Biochemist: The target is Streptomyces Lsr2: MARMTRTVIDYTDDMTGLPIDECDVDKLFFSIDGASFKMDTHSDLANEIRELLARAAANAEQVYYQPQAPAPTPRKRTNPERSRLLKIIRNWAKTNNLPCTDTGRIPHDIVTAFRKANPGVDMKPYDQS

The starting minibinder is: SMLEEYARDLAAFLRRLRRLIDEMEKRASSGKLRENIRNNKAFYAAFYREYEKVMAKIERENS

Co-folded model of the target and the binder:
């Protein structure tokens, strides 16, 4: 018999261990309470989990977003988040053979190139200085 | 309240997930199934911690 190549992908529900049809498979990737999860599961169960996650996010956001900044420490000029971001930008510039010093101000052209190449990176720590 | 409704839904989900884990353990005959059980237990633990936090908030608000 000539080998007919038919892609048969057997999907197993990561939650139940049972087979599921390809058209019913949904892929979840999420984090809750500091733990990250990835699973393929039936779309019905995936949607239920999404609803629970949305409510977790809404409750956490409401509680923590309250500007209760009883932050006894005023925001100091030394921003560890900014420092970490600057190191990331400098390392990227090195990898891309862009002229960038190890200290001092990062040239505007390099920051602009970094933003364009890395649109998913949060630049708030840089922009707030 | 919305927080109490969330706690109720979390508890119901956790009960179903616990039952699922128990049923899977009865059938645990392969490494893949044991891996699924391990992941479900981690999942259960994470959502159980969320449930505990929600219940603590409810108790504080009621006291």

Structural biologist: All structures and binding changes here are computed predictions, not measurements.

Biochemist: Is binding predicted to be lost with L3S?

Structural biologist: Yes, it declines sharply, and no reliable complex emerges. L3, in the binder's first helix, only grazes target N59, so its contacts don't explain the cost of a small, polar serine.

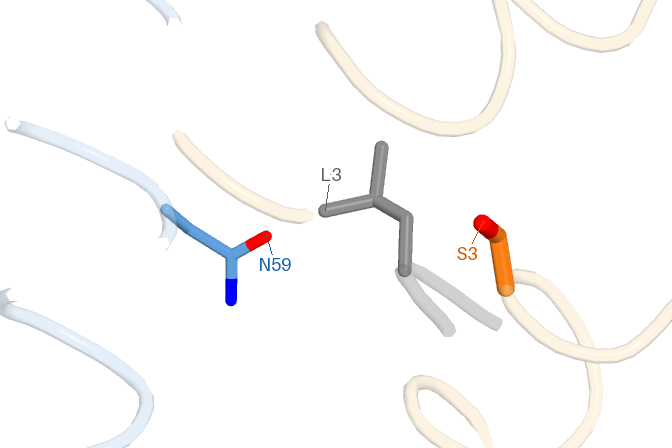
L3S overlaid on the baseline pose near target N59, with the old side chain gray, the new one orange and target residues blue. In every panel, a dashed line is a polar contact in that particular model; the discussion ignores those that don't recur across predictions.

Biochemist: Is modelled binding diminished in the K53R variant?

Structural biologist: No, it is essentially undiminished. Lysine and arginine both form a salt bridge from the second helix to target D33, so either positive charge seems to serve. The baseline keeps lysine.

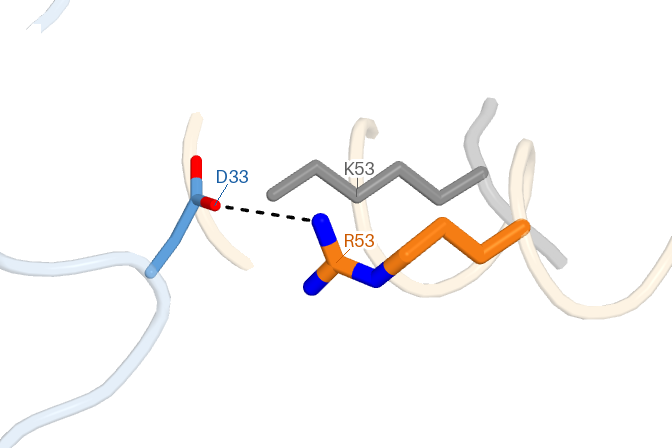
K53R beside target D33.

Biochemist: Is the N39E variant predicted to bind more strongly?

Structural biologist: No, it appears to bind far more weakly, with no dependable pose. Binder N39, in the second helix, hardly reaches target F37. The added negative charge may be unwelcome, but the contacts leave that open.

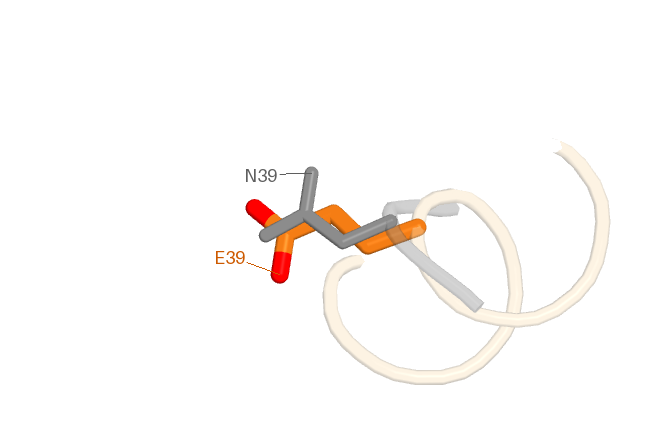
N39E, with no target residue close enough to draw.

Biochemist: Tell me what A46E does to predicted affinity.

Structural biologist: It lowers it greatly, leaving the pose uncertain. The second helix's A46 rests against target F37. A longer, charged glutamate probably fits poorly against that aromatic ring.

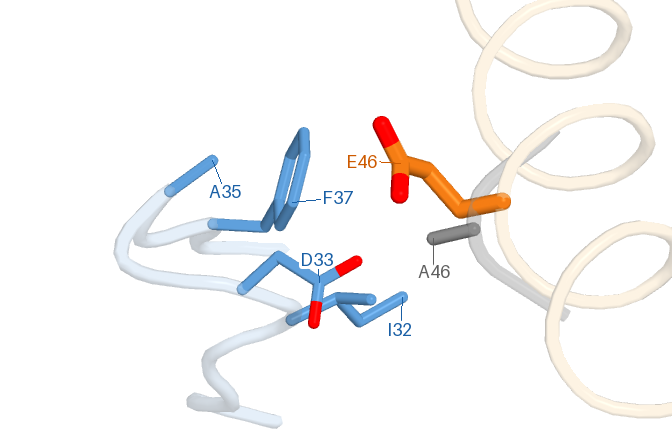
A46E with target I32, D33, A35 and F37.

Biochemist: Is computed binding lost with Y6H and K53R together?

Structural biologist: Yes, it falls steeply, and the binder has no convincing placement. Y6, in the first helix, lies against target R55, A56 and N59 and hydrogen-bonds to the A56 backbone. K53R alone is tolerated and keeps its bridge to target D33, so suspicion falls on histidine, perhaps too polar for this spot.

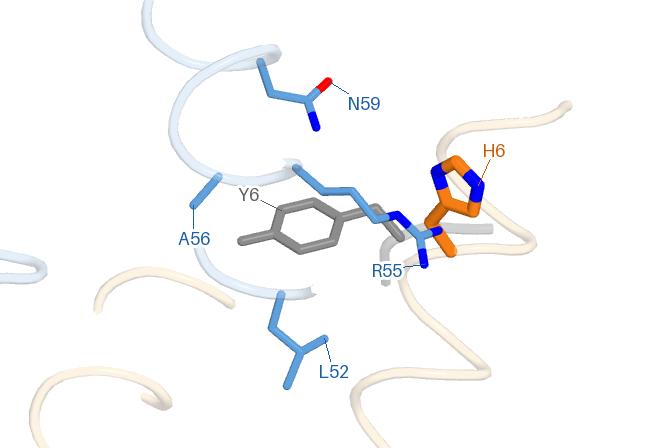
Y6H overlaid on the baseline pose, with target L52, R55, A56 and N59.

Biochemist: Is predicted binding diminished in the F47L variant?

Structural biologist: Yes, greatly diminished, with no trustworthy pose. F47 reaches from the second helix to target I32, L52 and L53. Leucine is also hydrophobic, so I infer that this patch needs the ring's size or shape.

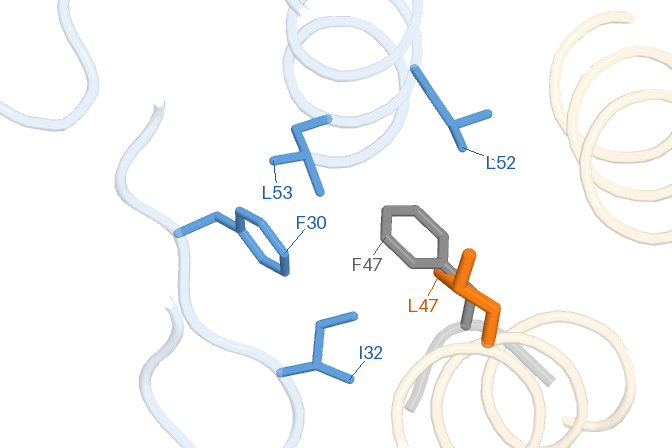
F47L with target F30, I32, L52 and L53.

Biochemist: Is the M24Y variant expected to bind more strongly?

Structural biologist: Yes, it appears to. From the first helix, methionine touches target T16, whereas tyrosine covers M15, T16 and G17. A broad ring seems to suit that target loop. Binder R27 also gains contact with target L18, and binder N40 a hydrogen bond to the target D14 backbone. M24Y joins the baseline.

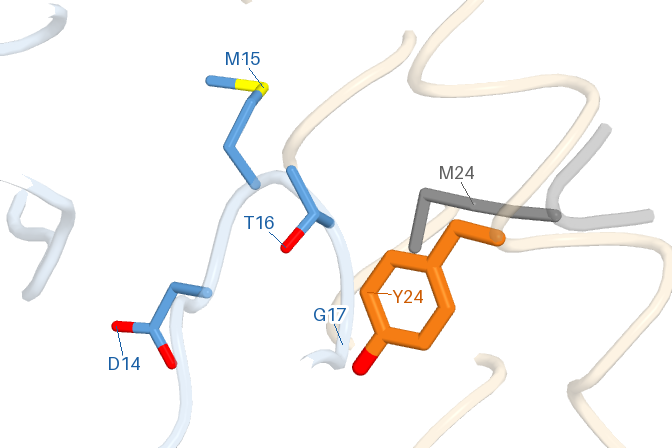
M24Y with target D14, M15, T16 and G17.

Biochemist: Tell me what L3M does to modelled affinity.

Structural biologist: It lowers it drastically, and the complex is no longer placed with confidence. Methionine stays hydrophobic yet fares like serine. Leucine's faint contact with target N59 accounts for neither result.

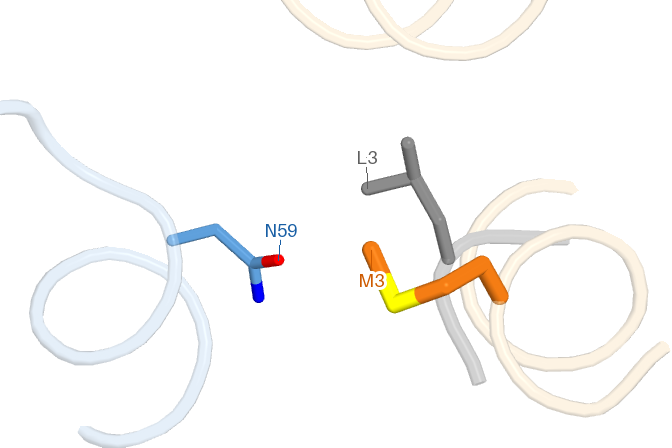
L3M overlaid on the baseline pose near target N59.

Biochemist: Is binding predicted to be lost with F43Y?

Structural biologist: Yes, it declines. F43, in the second helix, nestles among target M15, F30, F37, M39 and I49. Tyrosine keeps those contacts except I49. Its hydroxyl may add unwanted bulk and polarity to a hydrophobic pocket.

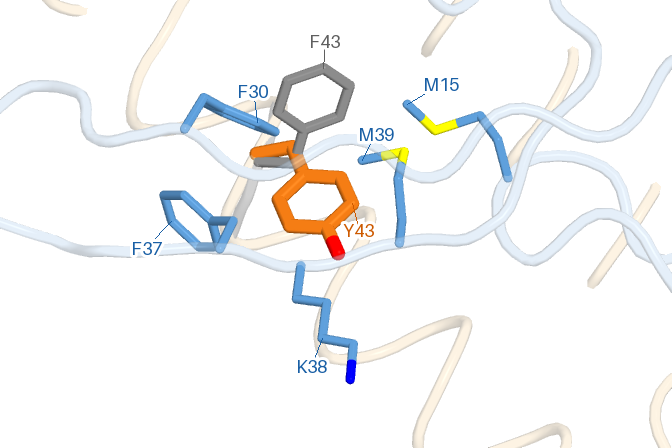
F43Y, with the old binder overlaid on the new pose, among target M15, F30, F37, K38 and M39.

Biochemist: Is computed binding diminished in the A42N variant?

Structural biologist: No, it holds about steady. Alanine and asparagine alike only brush target F37, so this second-helix position seems peripheral enough to accept a small polar group. Alanine stays.

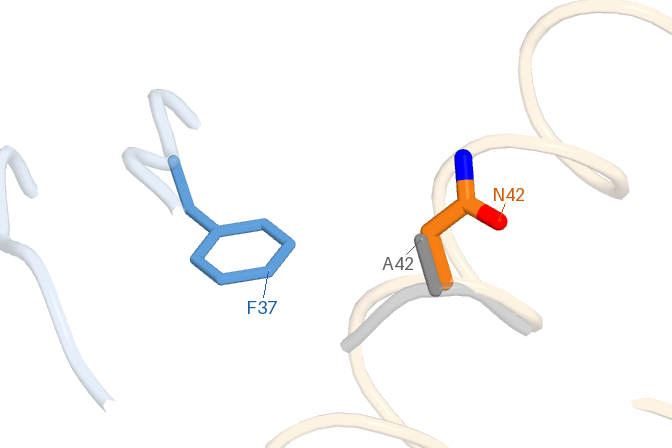
A42N beside target F37.

Biochemist: Is the K57H variant predicted to bind more strongly?

Structural biologist: No, it appears comparable. Late in the second helix, lysine skims target N59, while histidine settles against target V63. Binder L3 gains packing on target N59, but binder F47 loses target L52, so the changes may cancel. The baseline stands.

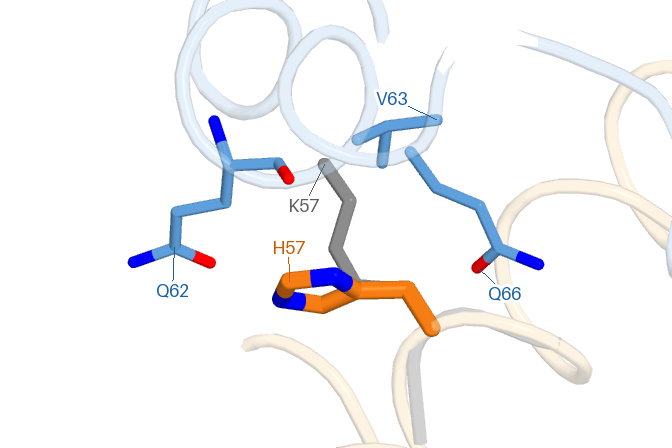
K57H, with the old binder overlaid on the new pose, near target Q62, V63 and Q66.

Biochemist: Tell me what R27L with R49K does to predicted affinity.

Structural biologist: The pair lowers it severely, with no credible pose. R27, in the first helix, hydrogen-bonds to the target T16 backbone and leans on target L18. R49, in the second, packs against target D33 and forms a salt bridge with it. Leucine cannot make that side-chain hydrogen bond, and lysine keeps the charge with a different shape, but I can't apportion the blame.

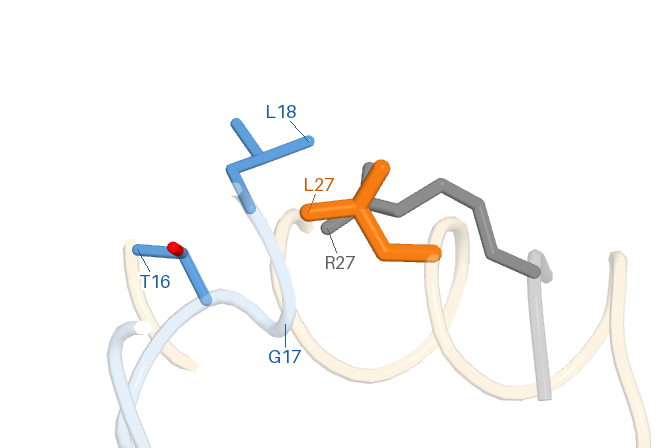
R27L overlaid on the baseline pose, with target T16, G17 and L18.

Biochemist: Is modelled binding lost with Y6D and F13V?

Structural biologist: Yes, it drops heavily, and the pose becomes unreliable. Both positions in the first helix face a target helix, Y6 at R55, A56 and N59, and F13 at E48, I49 and L52. Aspartate brings charge and valine is much smaller than phenylalanine. Either could spoil the packing.

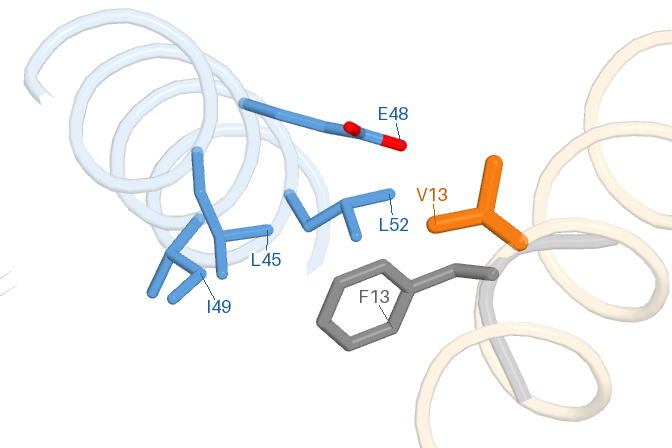
F13V overlaid on the baseline pose, with target L45, E48, I49 and L52.

Biochemist: Is predicted binding diminished in the F43I variant?

Structural biologist: No, it is enhanced. Isoleucine keeps target F30 and F37 while giving up M15, M39 and I49. Binder L20 now meets target M15 and binder A42 meets target F37, though binder F47 loses target L53. Taken with the tyrosine result, this suggests that a compact hydrophobic side chain lets its neighbors settle closer. F43I enters the baseline.

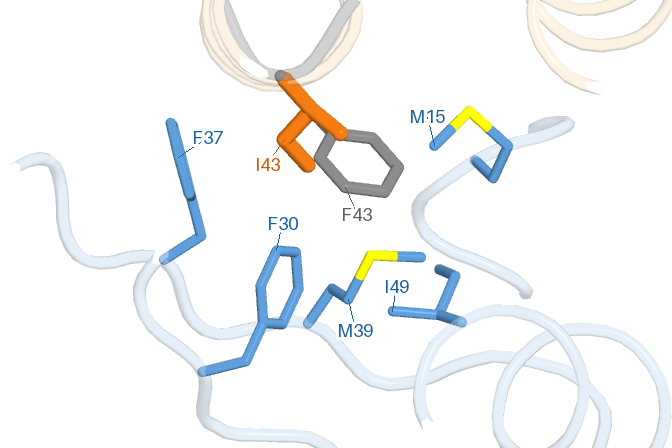
F43I among target M15, F30, F37, M39 and I49.

Biochemist: Is the Y48M variant expected to bind more strongly?

Structural biologist: No, it appears much the same. Neither side chain at this second-helix position keeps in contact with the target, which probably explains the indifference. Tyrosine remains.

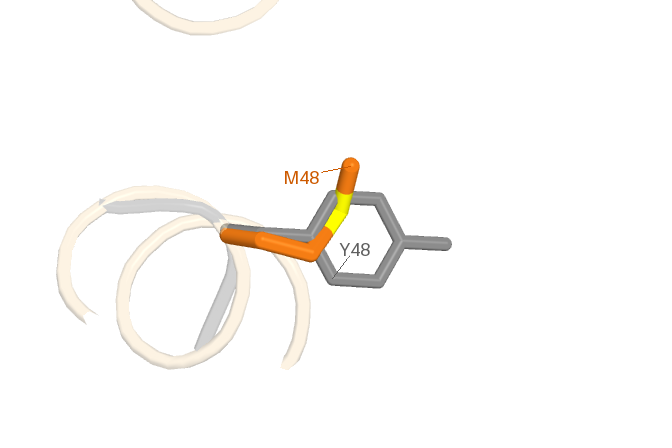
Y48M, with no target residue near enough to show.

Biochemist: Tell me what L20M does to computed affinity.

Structural biologist: It leaves it about unchanged. Both side chains reach from the first helix to target M15 and T16, and the longer methionine also reaches target L45. That extra touch brings no evident benefit, so leucine stays.

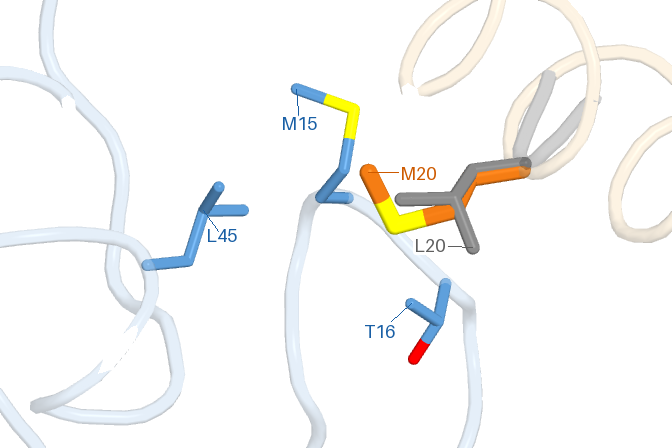
L20M with target M15, T16 and L45.

Biochemist: Is binding predicted to be lost with Y6L?

Structural biologist: No, it's preserved. Leucine keeps target R55 but gives up A56, N59 and the backbone hydrogen bond. Binder L3 and L10 pick up target N59 and L52 respectively, and binder N36 hydrogen-bonds to target D14, while binder E50 loses target I32. So the ring and its hydrogen bond look dispensable here, and given histidine's showing, hydrophobic bulk may matter more. The baseline retains tyrosine.

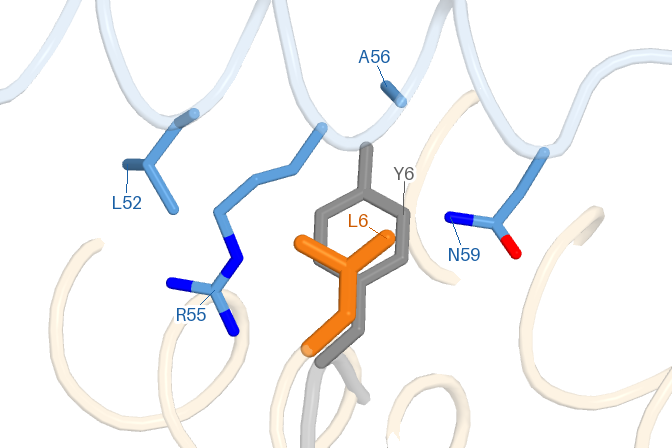
Y6L with target L52, R55, A56 and N59.

Biochemist: Is modelled binding diminished in the variant with E5P and D9S?

Structural biologist: Yes, diminished. Position 5 has only a glancing contact with target R55 either way, but proline can disturb the first helix. Serine replaces the salt bridge and packing between binder D9 and target R55 with a hydrogen bond. Binder L17 and L20 also lose target M15, and binder N40 its bond to the target D14 backbone. Either substitution could be responsible.

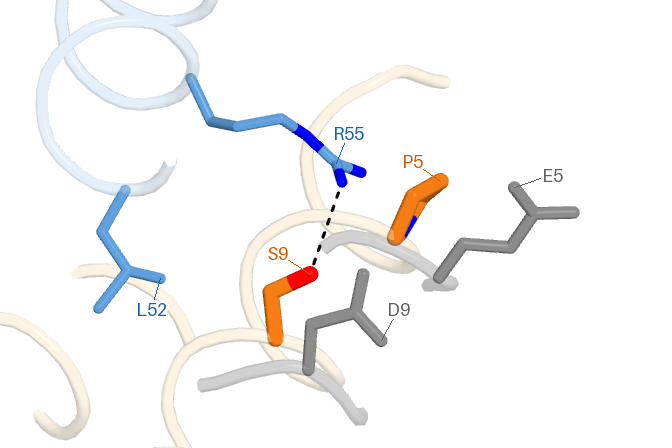
E5P and D9S with target L52 and R55.

Biochemist: Is the variant with N36Q and E50I predicted to bind more strongly?

Structural biologist: Yes, it appears to. Both lie in the second helix. Asparagine scarcely reaches target D14, whereas the longer glutamine packs against it and hydrogen-bonds to its backbone. Glutamate 50 touches target I32, and isoleucine extends that to A56 and V63, a nonpolar patch that plausibly prefers it. Binder Y6 gains packing and a backbone hydrogen bond at target L52, and binder I21 reaches target M15. Binder F47 loses target L52, and binder R49 loses its packing on target D33 but keeps the salt bridge. Neither substitution is tested alone, and both join the baseline.

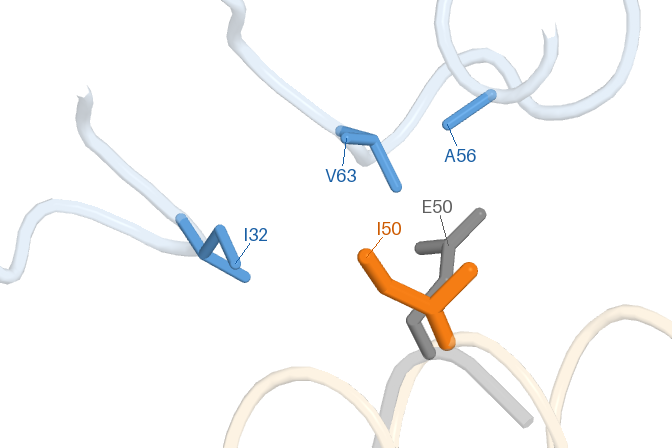
E50I with target I32, A56 and V63.

Biochemist: Which design comes out best overall?

Structural biologist: The one carrying M24Y, N36Q, F43I and E50I. It is predicted to bind far better than the starting design, with a confidently modelled interface: SMLEEYARDLAAFLRRLRRLIDEYEKRASSGKLREQIRNNKAIYAAFYRIYEKVMAKIERENS

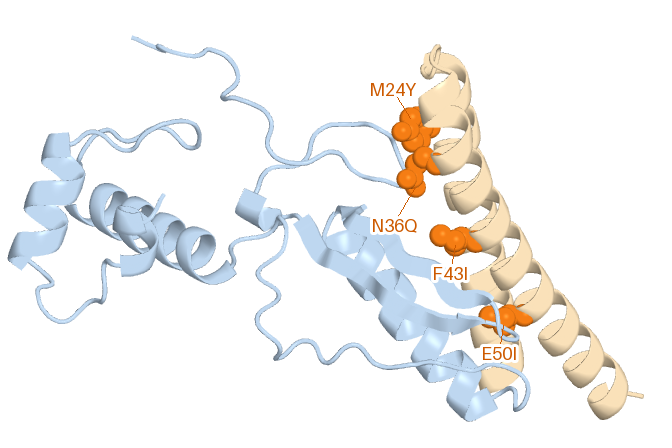
The whole final complex, with the target pale blue, the binder pale orange and side chains that differ from the start as orange spheres.

Biochemist: What does this target want from a binder?

Structural biologist: The predictions favor a hydrophobic center on the binder's second helix, facing target F30, I32 and F37: compact isoleucine at 43, small alanine at 46 and phenylalanine at 47. Isoleucine at 50 extends that surface toward target A56 and V63, though its support comes only from the pairing with Q36.

On the first helix, they favor tyrosine or leucine at 6 and retain F13, both against the target helix that carries L52 and R55. The target loop from D14 to L18 suits a broad tyrosine at binder position 24 and leucine or methionine at 20, with binder R27, Q36 and N40 hydrogen-bonding to its backbone.

Around the edge, the favored design pairs opposite charges: binder D9 with target R55, binder R16 with target E48, and binder R49 and K53 with target D33. Arginine serves equally at 53. Binder positions 42, 48 and 57 tolerate the substitutions tried, without gain.

The predictions argue against glutamate at binder positions 39 or 46, tyrosine at 43, leucine at 47 and probably histidine at 6. They also disfavor the pairs R27L with R49K, Y6D with F13V, and E5P with D9S. And they favor keeping binder L3, where both replacements are costly despite how little it touches the target.